The starting design is an 80-residue minibinder, modelled against a tail terminator protein from Actinomycetes.

Target sequence: MTLTEEVANLLVSLDVGTYHADGTPGGTIYLTALPPRPDVALAVALYGGGSEASVLHPYDEPRVQVRTRGTAEDVRTGERLAQDAYDALHGLGMRTMPGGTWLQLAVGLQSGPAYMGRDDSGRHEWTVNVRIEVQRSTPNRTG

Starting binder: MSKELRDEFIRILEEKAEEVLEEAAQEPGFDKNAKAIKYVQFAAKEVSRFMRLAGPAGNKEIPEVAESVYMRMKERLAAL

The two are predicted to dock like this:
Amino acid sequence: MTLTEEVANLLVSLDVGTYHADGTPGGTIYLTALPPRPDVALAVALYGGGSEASVLHPYDEPRVQVRTRGTAEDVRTGERLAQDAYDALHGLGMRTMPGGTWLQLAVGLQSGPAYMGRDDSGRHEWTVNVRIEVQRSTPNRTG
Amino acid sequence: MSKELRDEFIRILEEKAEEVLEEAAQEPGFDKNAKAIKYVQFAAKEVSRFMRLAGPAGNKEIPEVAESVYMRMKERLAAL
């Protein structure tokens, strides 16, 4: 399970949406990019970490972007989903993520959702950016 | 995991939480985020240590206790 997928499953465990790991239709949480359907959807992407990570401690601070989309008819649908994701993640800590990664703390990089405009179909898009503090053992960093 | 090991883990985390809360209560204009981070850094080390001590028997309980103490400490910190 990738770290991106662990974040998707974490959001499922926090009742933000549904993720279909096998790619079957009907989910609301997706990896990396928003699909054409459904209208109301959320995508999770990792887009970089902080500066230098320790070579000794199994600790990293990757940055997570949550992008949401709502219906064209109601700007609140995408905002509500983005707010749910922000509320679920900001301040969450001391928790084992789905897949075994230890989440020390999650901190929003801005206060709440940010509006990003309409897509080609007029659907409203939002973003939430979060820094997560994670611990996972690797061959060169244990513990 | 054993009751003794669980009780020791709880005691250690609660003592640190009380220390952080007492420090926050004595500092006018304190930074609540900084106090939460101080606690979390300490607690993360203790989680790692107790996971090793308890082995597989602690795999569910140690994270659950750690989360519970953290949430209660945050509520109290917010109320100051």

The structures are computed, and every verdict on binding is a prediction with no laboratory measurement behind it.

The binder rests its second and third helices on the target's strands and neighbouring loops. From helix 2, Val40 touches target Met94 and Gln104, Ala43 meets Met94, Ala44 meets Gln104, and Val47 lies against Trp102. From helix 3, Ala66 and Tyr70 also cover target Met94, Glu67 forms a salt bridge with Arg95, and Tyr70 and Lys74 hydrogen-bond to the Gly91 backbone.

Each round makes substitutions in the parent, the best binder so far. They come in pairs, so an outcome belongs to both together.

## Round 1

Problem: What does Ser48→Glu + Pro63→Arg do to the starting design?

Solution: It gives a better predicted binder, which becomes the parent. Both old residues only grazed the target. Glu48 now hydrogen-bonds to target His57 and Gln135, while Arg63 lies against Trp102 and bonds to Thr96 and the Gly100 backbone. Longer polar side chains appear to bridge gaps the originals could not.

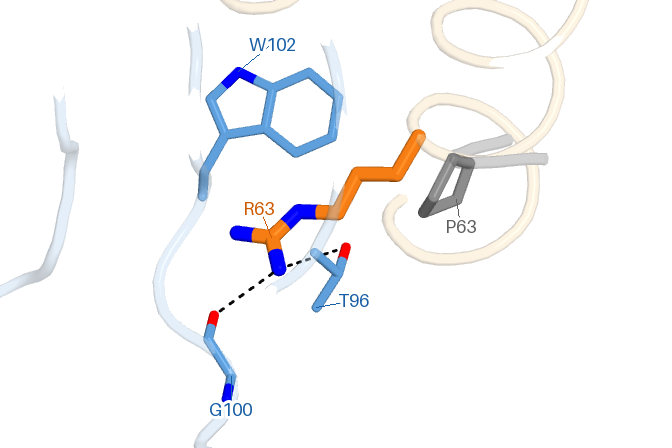
Pro63→Arg near target Thr96, Gly100 and Trp102, with old side chains gray, new ones orange and target residues blue in all close-ups. Each close-up shows one of several predicted models, with close polar atoms joined by dashes; a bond that most other predictions lack is treated as absent in the text.

## Round 2

Problem: How does Val40→Tyr + Arg63→Trp fare?

Solution: The variant falls far behind in the prediction and has no reliable pose. Val40 sat against target Met94, Gln104 and Leu105, where a ring may not fit, and tryptophan is unlikely to reproduce arginine's hydrogen bonds.

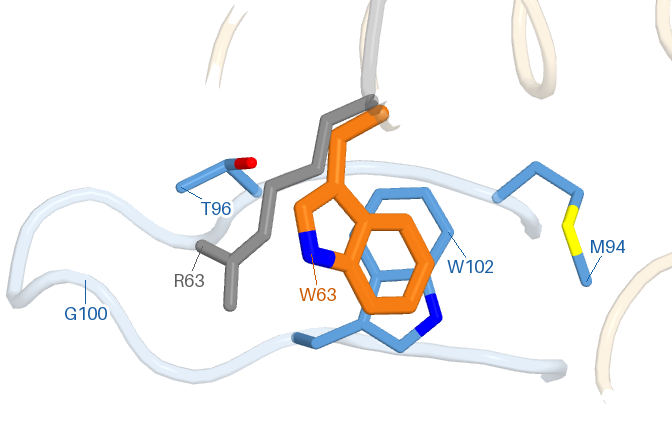
Arg63→Trp overlaid on the parent's pose, with target Met94, Thr96, Gly100 and Trp102.

## Round 3

Problem: What follows from Ala66→Pro + Tyr70→Phe in helix 3?

Solution: This is a much poorer predicted binder, and its placement is uncertain. Proline tends to disrupt a helix, here just where Ala66 met target Met94 and Trp102. Phenylalanine lacks the hydroxyl that bonded to the Gly91 backbone. Either could be responsible.

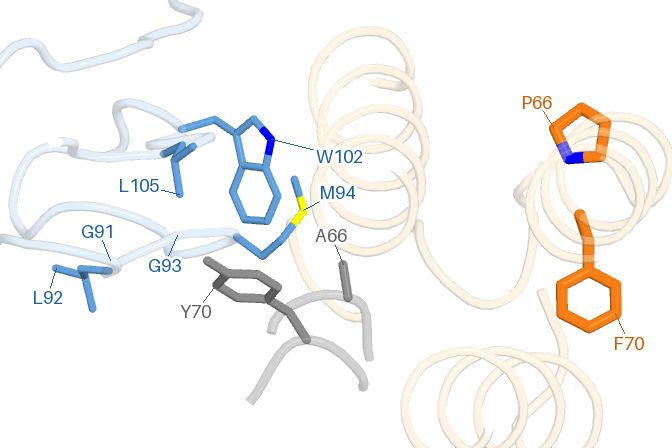
Ala66→Pro + Tyr70→Phe on the parent's pose, beside target Gly91, Gly93, Met94 and Trp102.

## Round 4

Problem: What is the effect of Ala44→Trp + Glu48→Met in helix 2?

Solution: The design comes out far behind in the prediction, without a dependable docking arrangement. Ala44 was already touching target Gln104, so tryptophan may crowd it. Methionine cannot replace glutamate's hydrogen bonds to target His57 and Gln135.

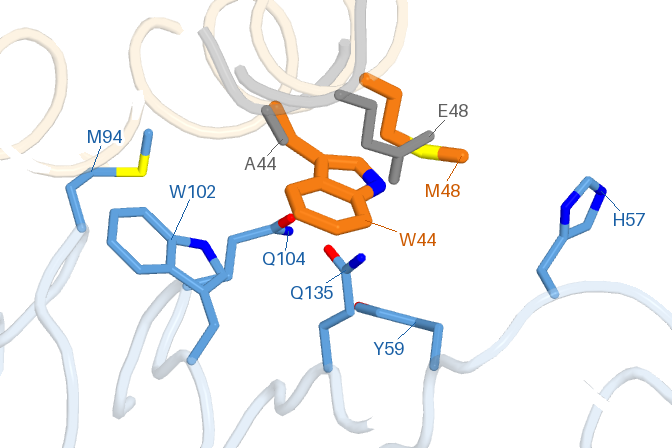
Ala44→Trp + Glu48→Met, with target His57, Trp102, Gln104 and Gln135.

## Round 5

Problem: Where does Val40→Leu + Glu48→Ser lead?

Solution: It comes out ahead in the prediction and is carried forward. The binder shifts: Leu40 lies over target Gly93 and Met94, and the restored Ser48 bonds to Gln104. Binder Ile37 reaches target Gly91, while Ala44 adds a backbone hydrogen bond to Gln104. Arg63's bonds to target Thr96 and Gly100 disappear, as does Tyr70's to Gly91, so a closer fit of helix 2 may outweigh those losses.

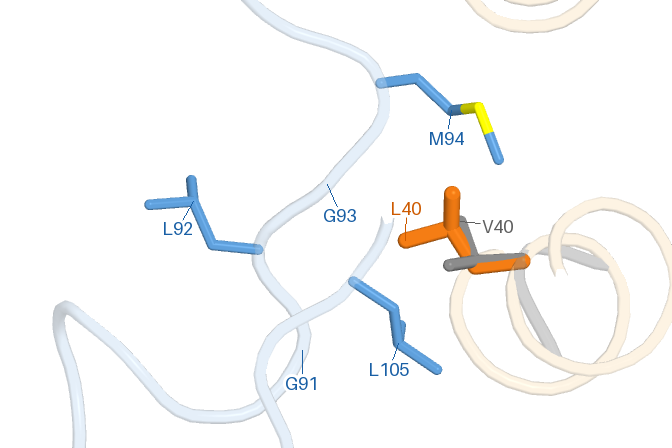
Val40→Leu with the old binder laid onto the new pose, near target Gly93, Met94 and Leu105.

## Round 6

Problem: How does Leu40→Arg + Met51→Thr compare with the parent?

Solution: It is a far poorer predicted binder. Arg40 keeps leucine's contacts and adds a hydrogen bond to the target's Gly91 backbone, but placing a charge against this largely nonpolar patch may be costly. The shorter Thr51 keeps target His57 and loses Tyr59, and binder Ala66 leaves Trp102.

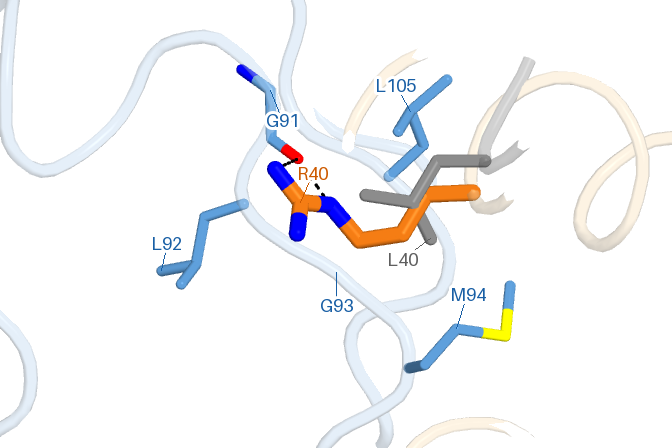
Leu40→Arg beside target Gly91, Leu92, Gly93 and Met94.

## Round 7

Problem: What happens with Leu40→Phe + Ser48→Asp?

Solution: The prediction puts it far behind, and no trustworthy pose emerges. As in round 2, a rigid ring at position 40 may fit badly against target Met94. Aspartate also cannot donate a hydrogen bond to target Gln104 as serine can.

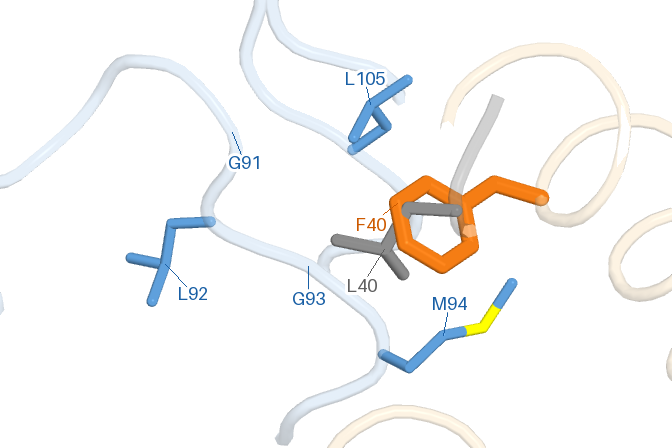
Leu40→Phe near target Gly93, Met94 and Leu105.

## Round 8

Problem: What does Met51→Gln + Arg63→Lys change?

Solution: The result is a better predicted binder and the new parent. Gln51 trades methionine's packing on target His57 and Tyr59 for a hydrogen bond to Gln135. Lys63 stays against Trp102 but gives up the bonds arginine had formed to Gln135 and the Gly143 backbone. Binder Asn33, Ile37 and Ala43 gain target His90, Val107 and Met94 respectively, while Ala44 and Val47 lose some contacts. Pairing two amides plausibly suits this polar edge.

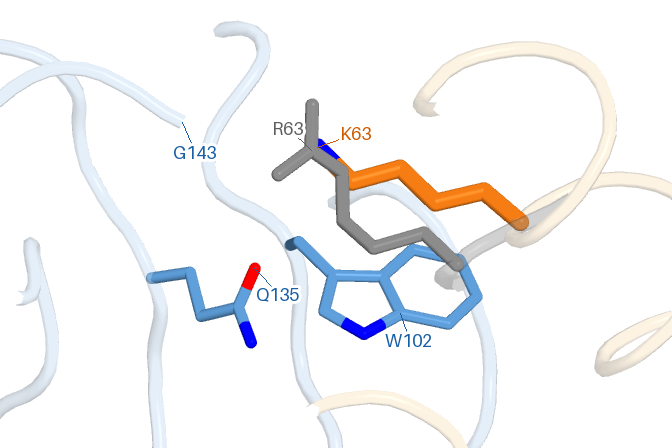
Arg63→Lys with target Trp102, Gln135 and Gly143.

## Round 9

Problem: What comes of Ala44→Thr + Lys74→Tyr?

Solution: This pair lands far behind in the prediction. Thr44 touches target Met94 as well as Gln104, but neighbouring Ala43 loses Met94. Lys74 only brushed target Gly91, and Tyr74 finds no lasting partner. These small changes hardly explain the drop, though threonine's branching may disturb the helix.

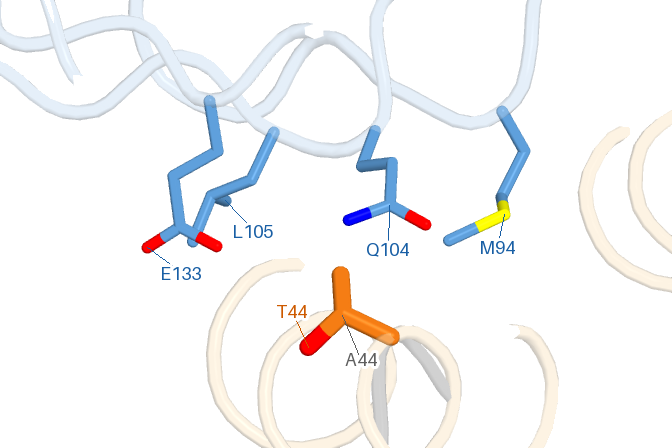
Ala44→Thr among target Met94, Gln104, Leu105 and Glu133.

## Round 10

Problem: How does Glu67→Tyr + Met71→Glu turn out?

Solution: It is about level in the prediction, so the parent stays. Position 67 moves from target Met94 to Arg95. Glu71 forms a salt bridge with Arg95, where methionine had no stable contact, but binder Lys74 now sits near that same positive charge. Gains and losses may cancel.

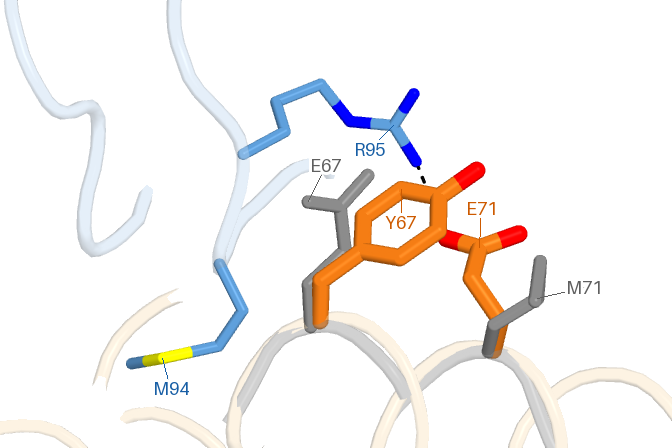
Glu67→Tyr + Met71→Glu beside target Met94 and Arg95.

## Round 11

Problem: And Gly58→Ala + Glu67→Tyr?

Solution: That makes a much poorer predicted binder. Tyr67 again exchanges target Met94 for Arg95, and binder Ala66 loses Met94 too. Binder position 58 has no persistent target contact with either residue, so any effect there is probably indirect, perhaps on the shape of the start of helix 3.

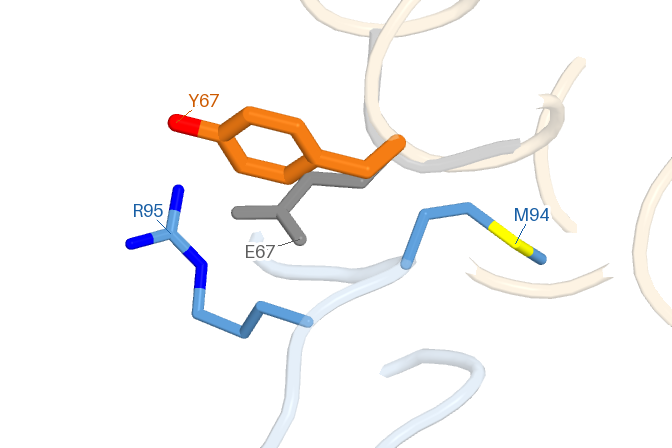
Glu67→Tyr with target Met94 and Arg95.

## Round 12

Problem: What about Asn59→Asp + Glu67→Tyr?

Solution: The variant comes out behind in the prediction. Binder Asn59 hydrogen-bonded to the backbone of target Gly143, the last residue of the modelled chain. Aspartate, a negative side chain with no donor group, loses that link. Tyr67 only skims target Met94 and Arg95, apparently offering little in return.

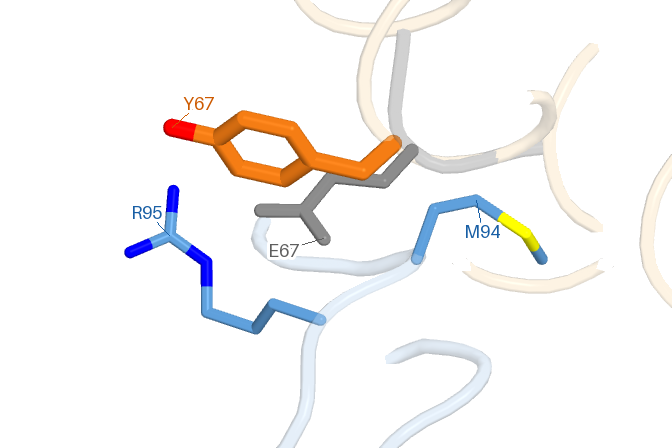
Glu67→Tyr near target Met94 and Arg95.

## Round 13

Problem: What is the outcome of Leu40→Met + Ala43→Ile?

Solution: A far poorer predicted binder results. Met40 retains leucine's contacts and adds target Leu92, and Ile43 still meets Met94. Further away, however, binder Asn33, Ile37 and Asn59 let go of target His90, Val107 and Gly143 respectively. Extra bulk in the centre may lift the edges off the target.

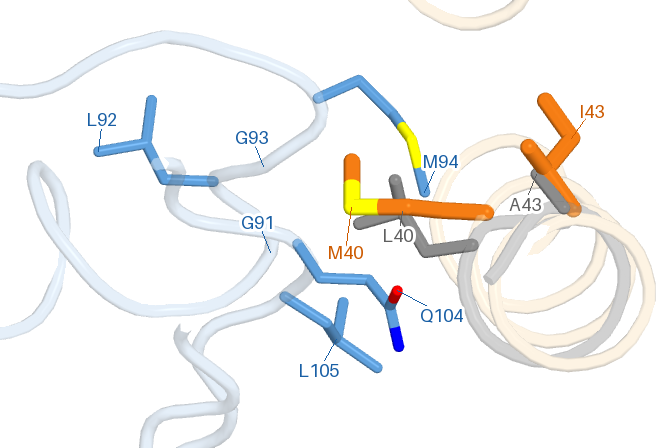
Leu40→Met + Ala43→Ile against target Leu92, Gly93, Met94 and Leu105.

## Round 14

Problem: How does the design respond to Asn33→Tyr + Lys63→Glu?

Solution: It drops far behind in the prediction, with no well-defined pose. Tyrosine may be too large beside target His90. Glutamate reverses the charge at position 63 and shortens the carbon chain that lay on target Trp102, whose ring generally favors a positive neighbour.

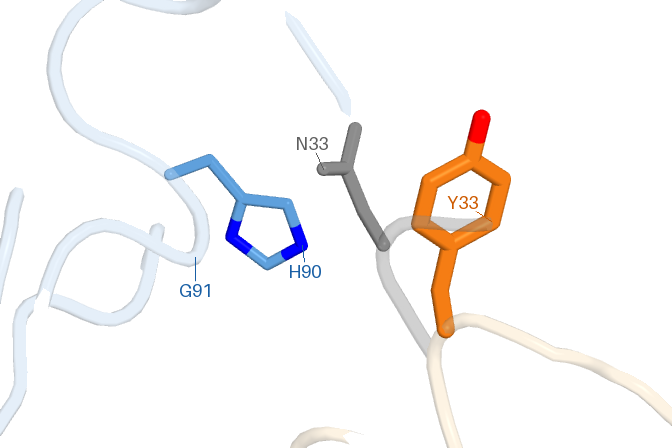
Asn33→Tyr beside target His90 and Gly91.

## Round 15

Problem: What does Ala44→Arg + Lys74→Glu bring?

Solution: It yields a poorer predicted binder. Two salt bridges appear, from Arg44 to target Glu133 and from Glu74 to target Arg95. Yet binder Ala43 and Ala66 both lose Met94, suggesting that these charge pairs do not repay looser central packing.

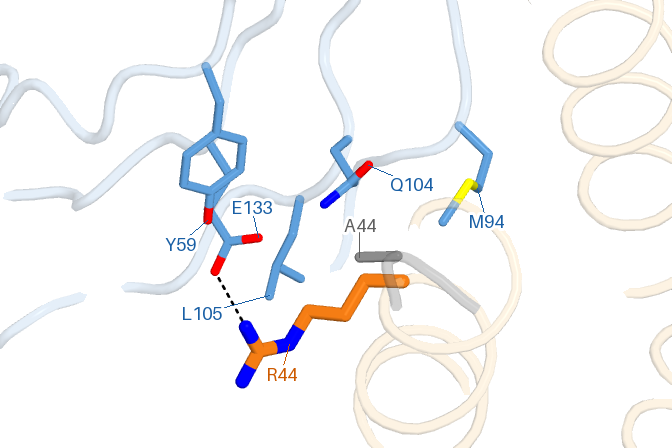
Ala44→Arg with target Met94, Gln104 and Glu133.

## Round 16

Problem: How does Asn33→Ala + Met71→Glu perform?

Solution: It comes out ahead in the prediction and replaces the parent. Ala33 has less contact with target His90 than asparagine did, and Glu71 only grazes Arg95. The gains lie elsewhere: binder Ser48 meets target Pro58, binder Pro56 meets target Thr142, and Lys63 bonds to the Gly143 backbone. The binder may settle more snugly, though the substituted residues' own contacts do not show why.

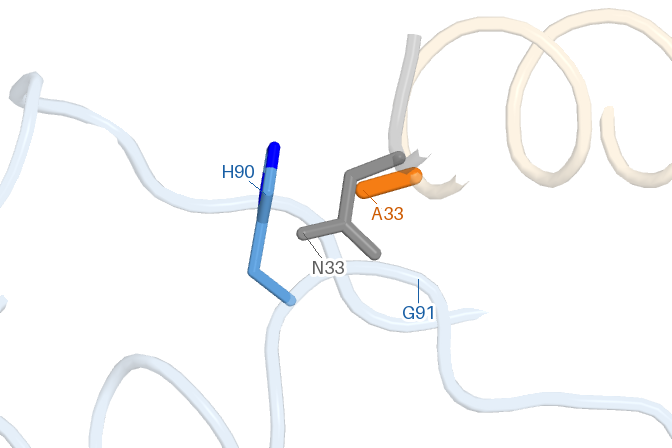
Asn33→Ala next to target His90 and Gly91.

## Round 17

Problem: What results from Gln51→Arg + Ala66→Tyr?

Solution: The variant is a much poorer predicted binder and cannot be placed reliably. Arginine may overshoot glutamine's partner, target Gln135, while tyrosine probably overfills the space against Met94 and Trp102.

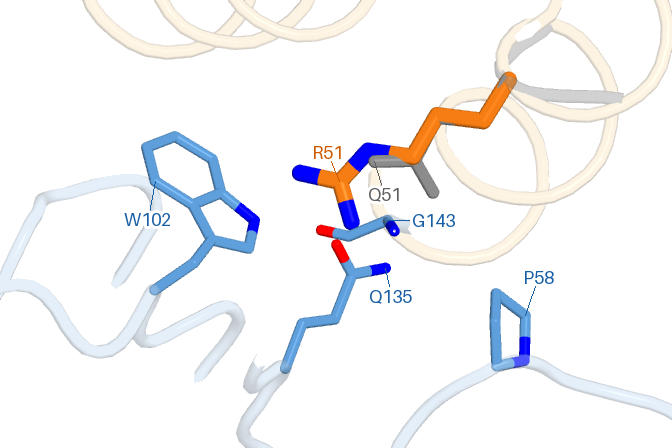
Gln51→Arg overlaid on the parent's pose, with target Pro58, Trp102, Gln135 and Gly143.

## What this target wants

The best design comes from round 16. It is a far better predicted binder than the start, with a confidently modelled interface, and carries Asn33→Ala + Val40→Leu + Met51→Gln + Pro63→Lys + Met71→Glu.

Final binder: MSKELRDEFIRILEEKAEEVLEEAAQEPGFDKAAKAIKYLQFAAKEVSRFQRLAGPAGNKEIKEVAESVYERMKERLAAL

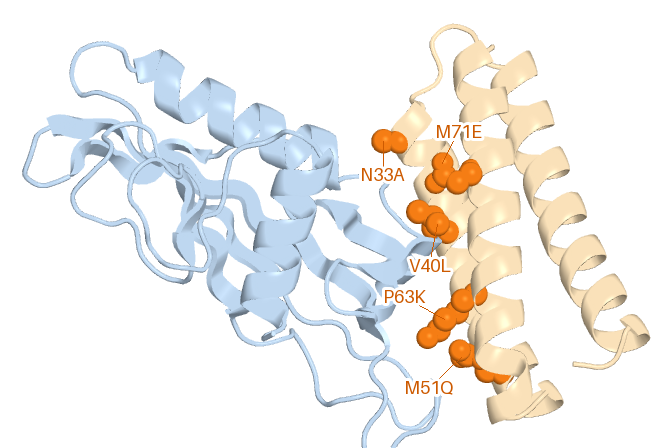
The whole final complex, with the target pale blue, the binder pale orange and side chains that differ from the start as orange spheres.

The predictions favor close packing around target Met94, supplied by binder Leu40, Ala43, Val47, Ala66, Glu67 and Tyr70. They favor a medium aliphatic side chain at binder position 40 and small ones at 43, 44 and 66, with Ile37 extending the packing to target His90, Gly91 and Val107.

Around this centre, the favored design places hydrogen-bond donors: Tyr70 to the target's Gly91 backbone, Gln51 to Gln135, and Asn59 and Lys63 to the Gly143 backbone. A long, positive side chain at 63 also covers target Trp102.

Since no substitution is tested alone, the cautions are inferences. The predictions argue against rings or charge at binder position 40, added bulk at 43, 44 or 66, proline within helix 3, and acidic residues at 59 or 63. Above all, they disfavor gaining salt bridges at the expense of packing on target Met94.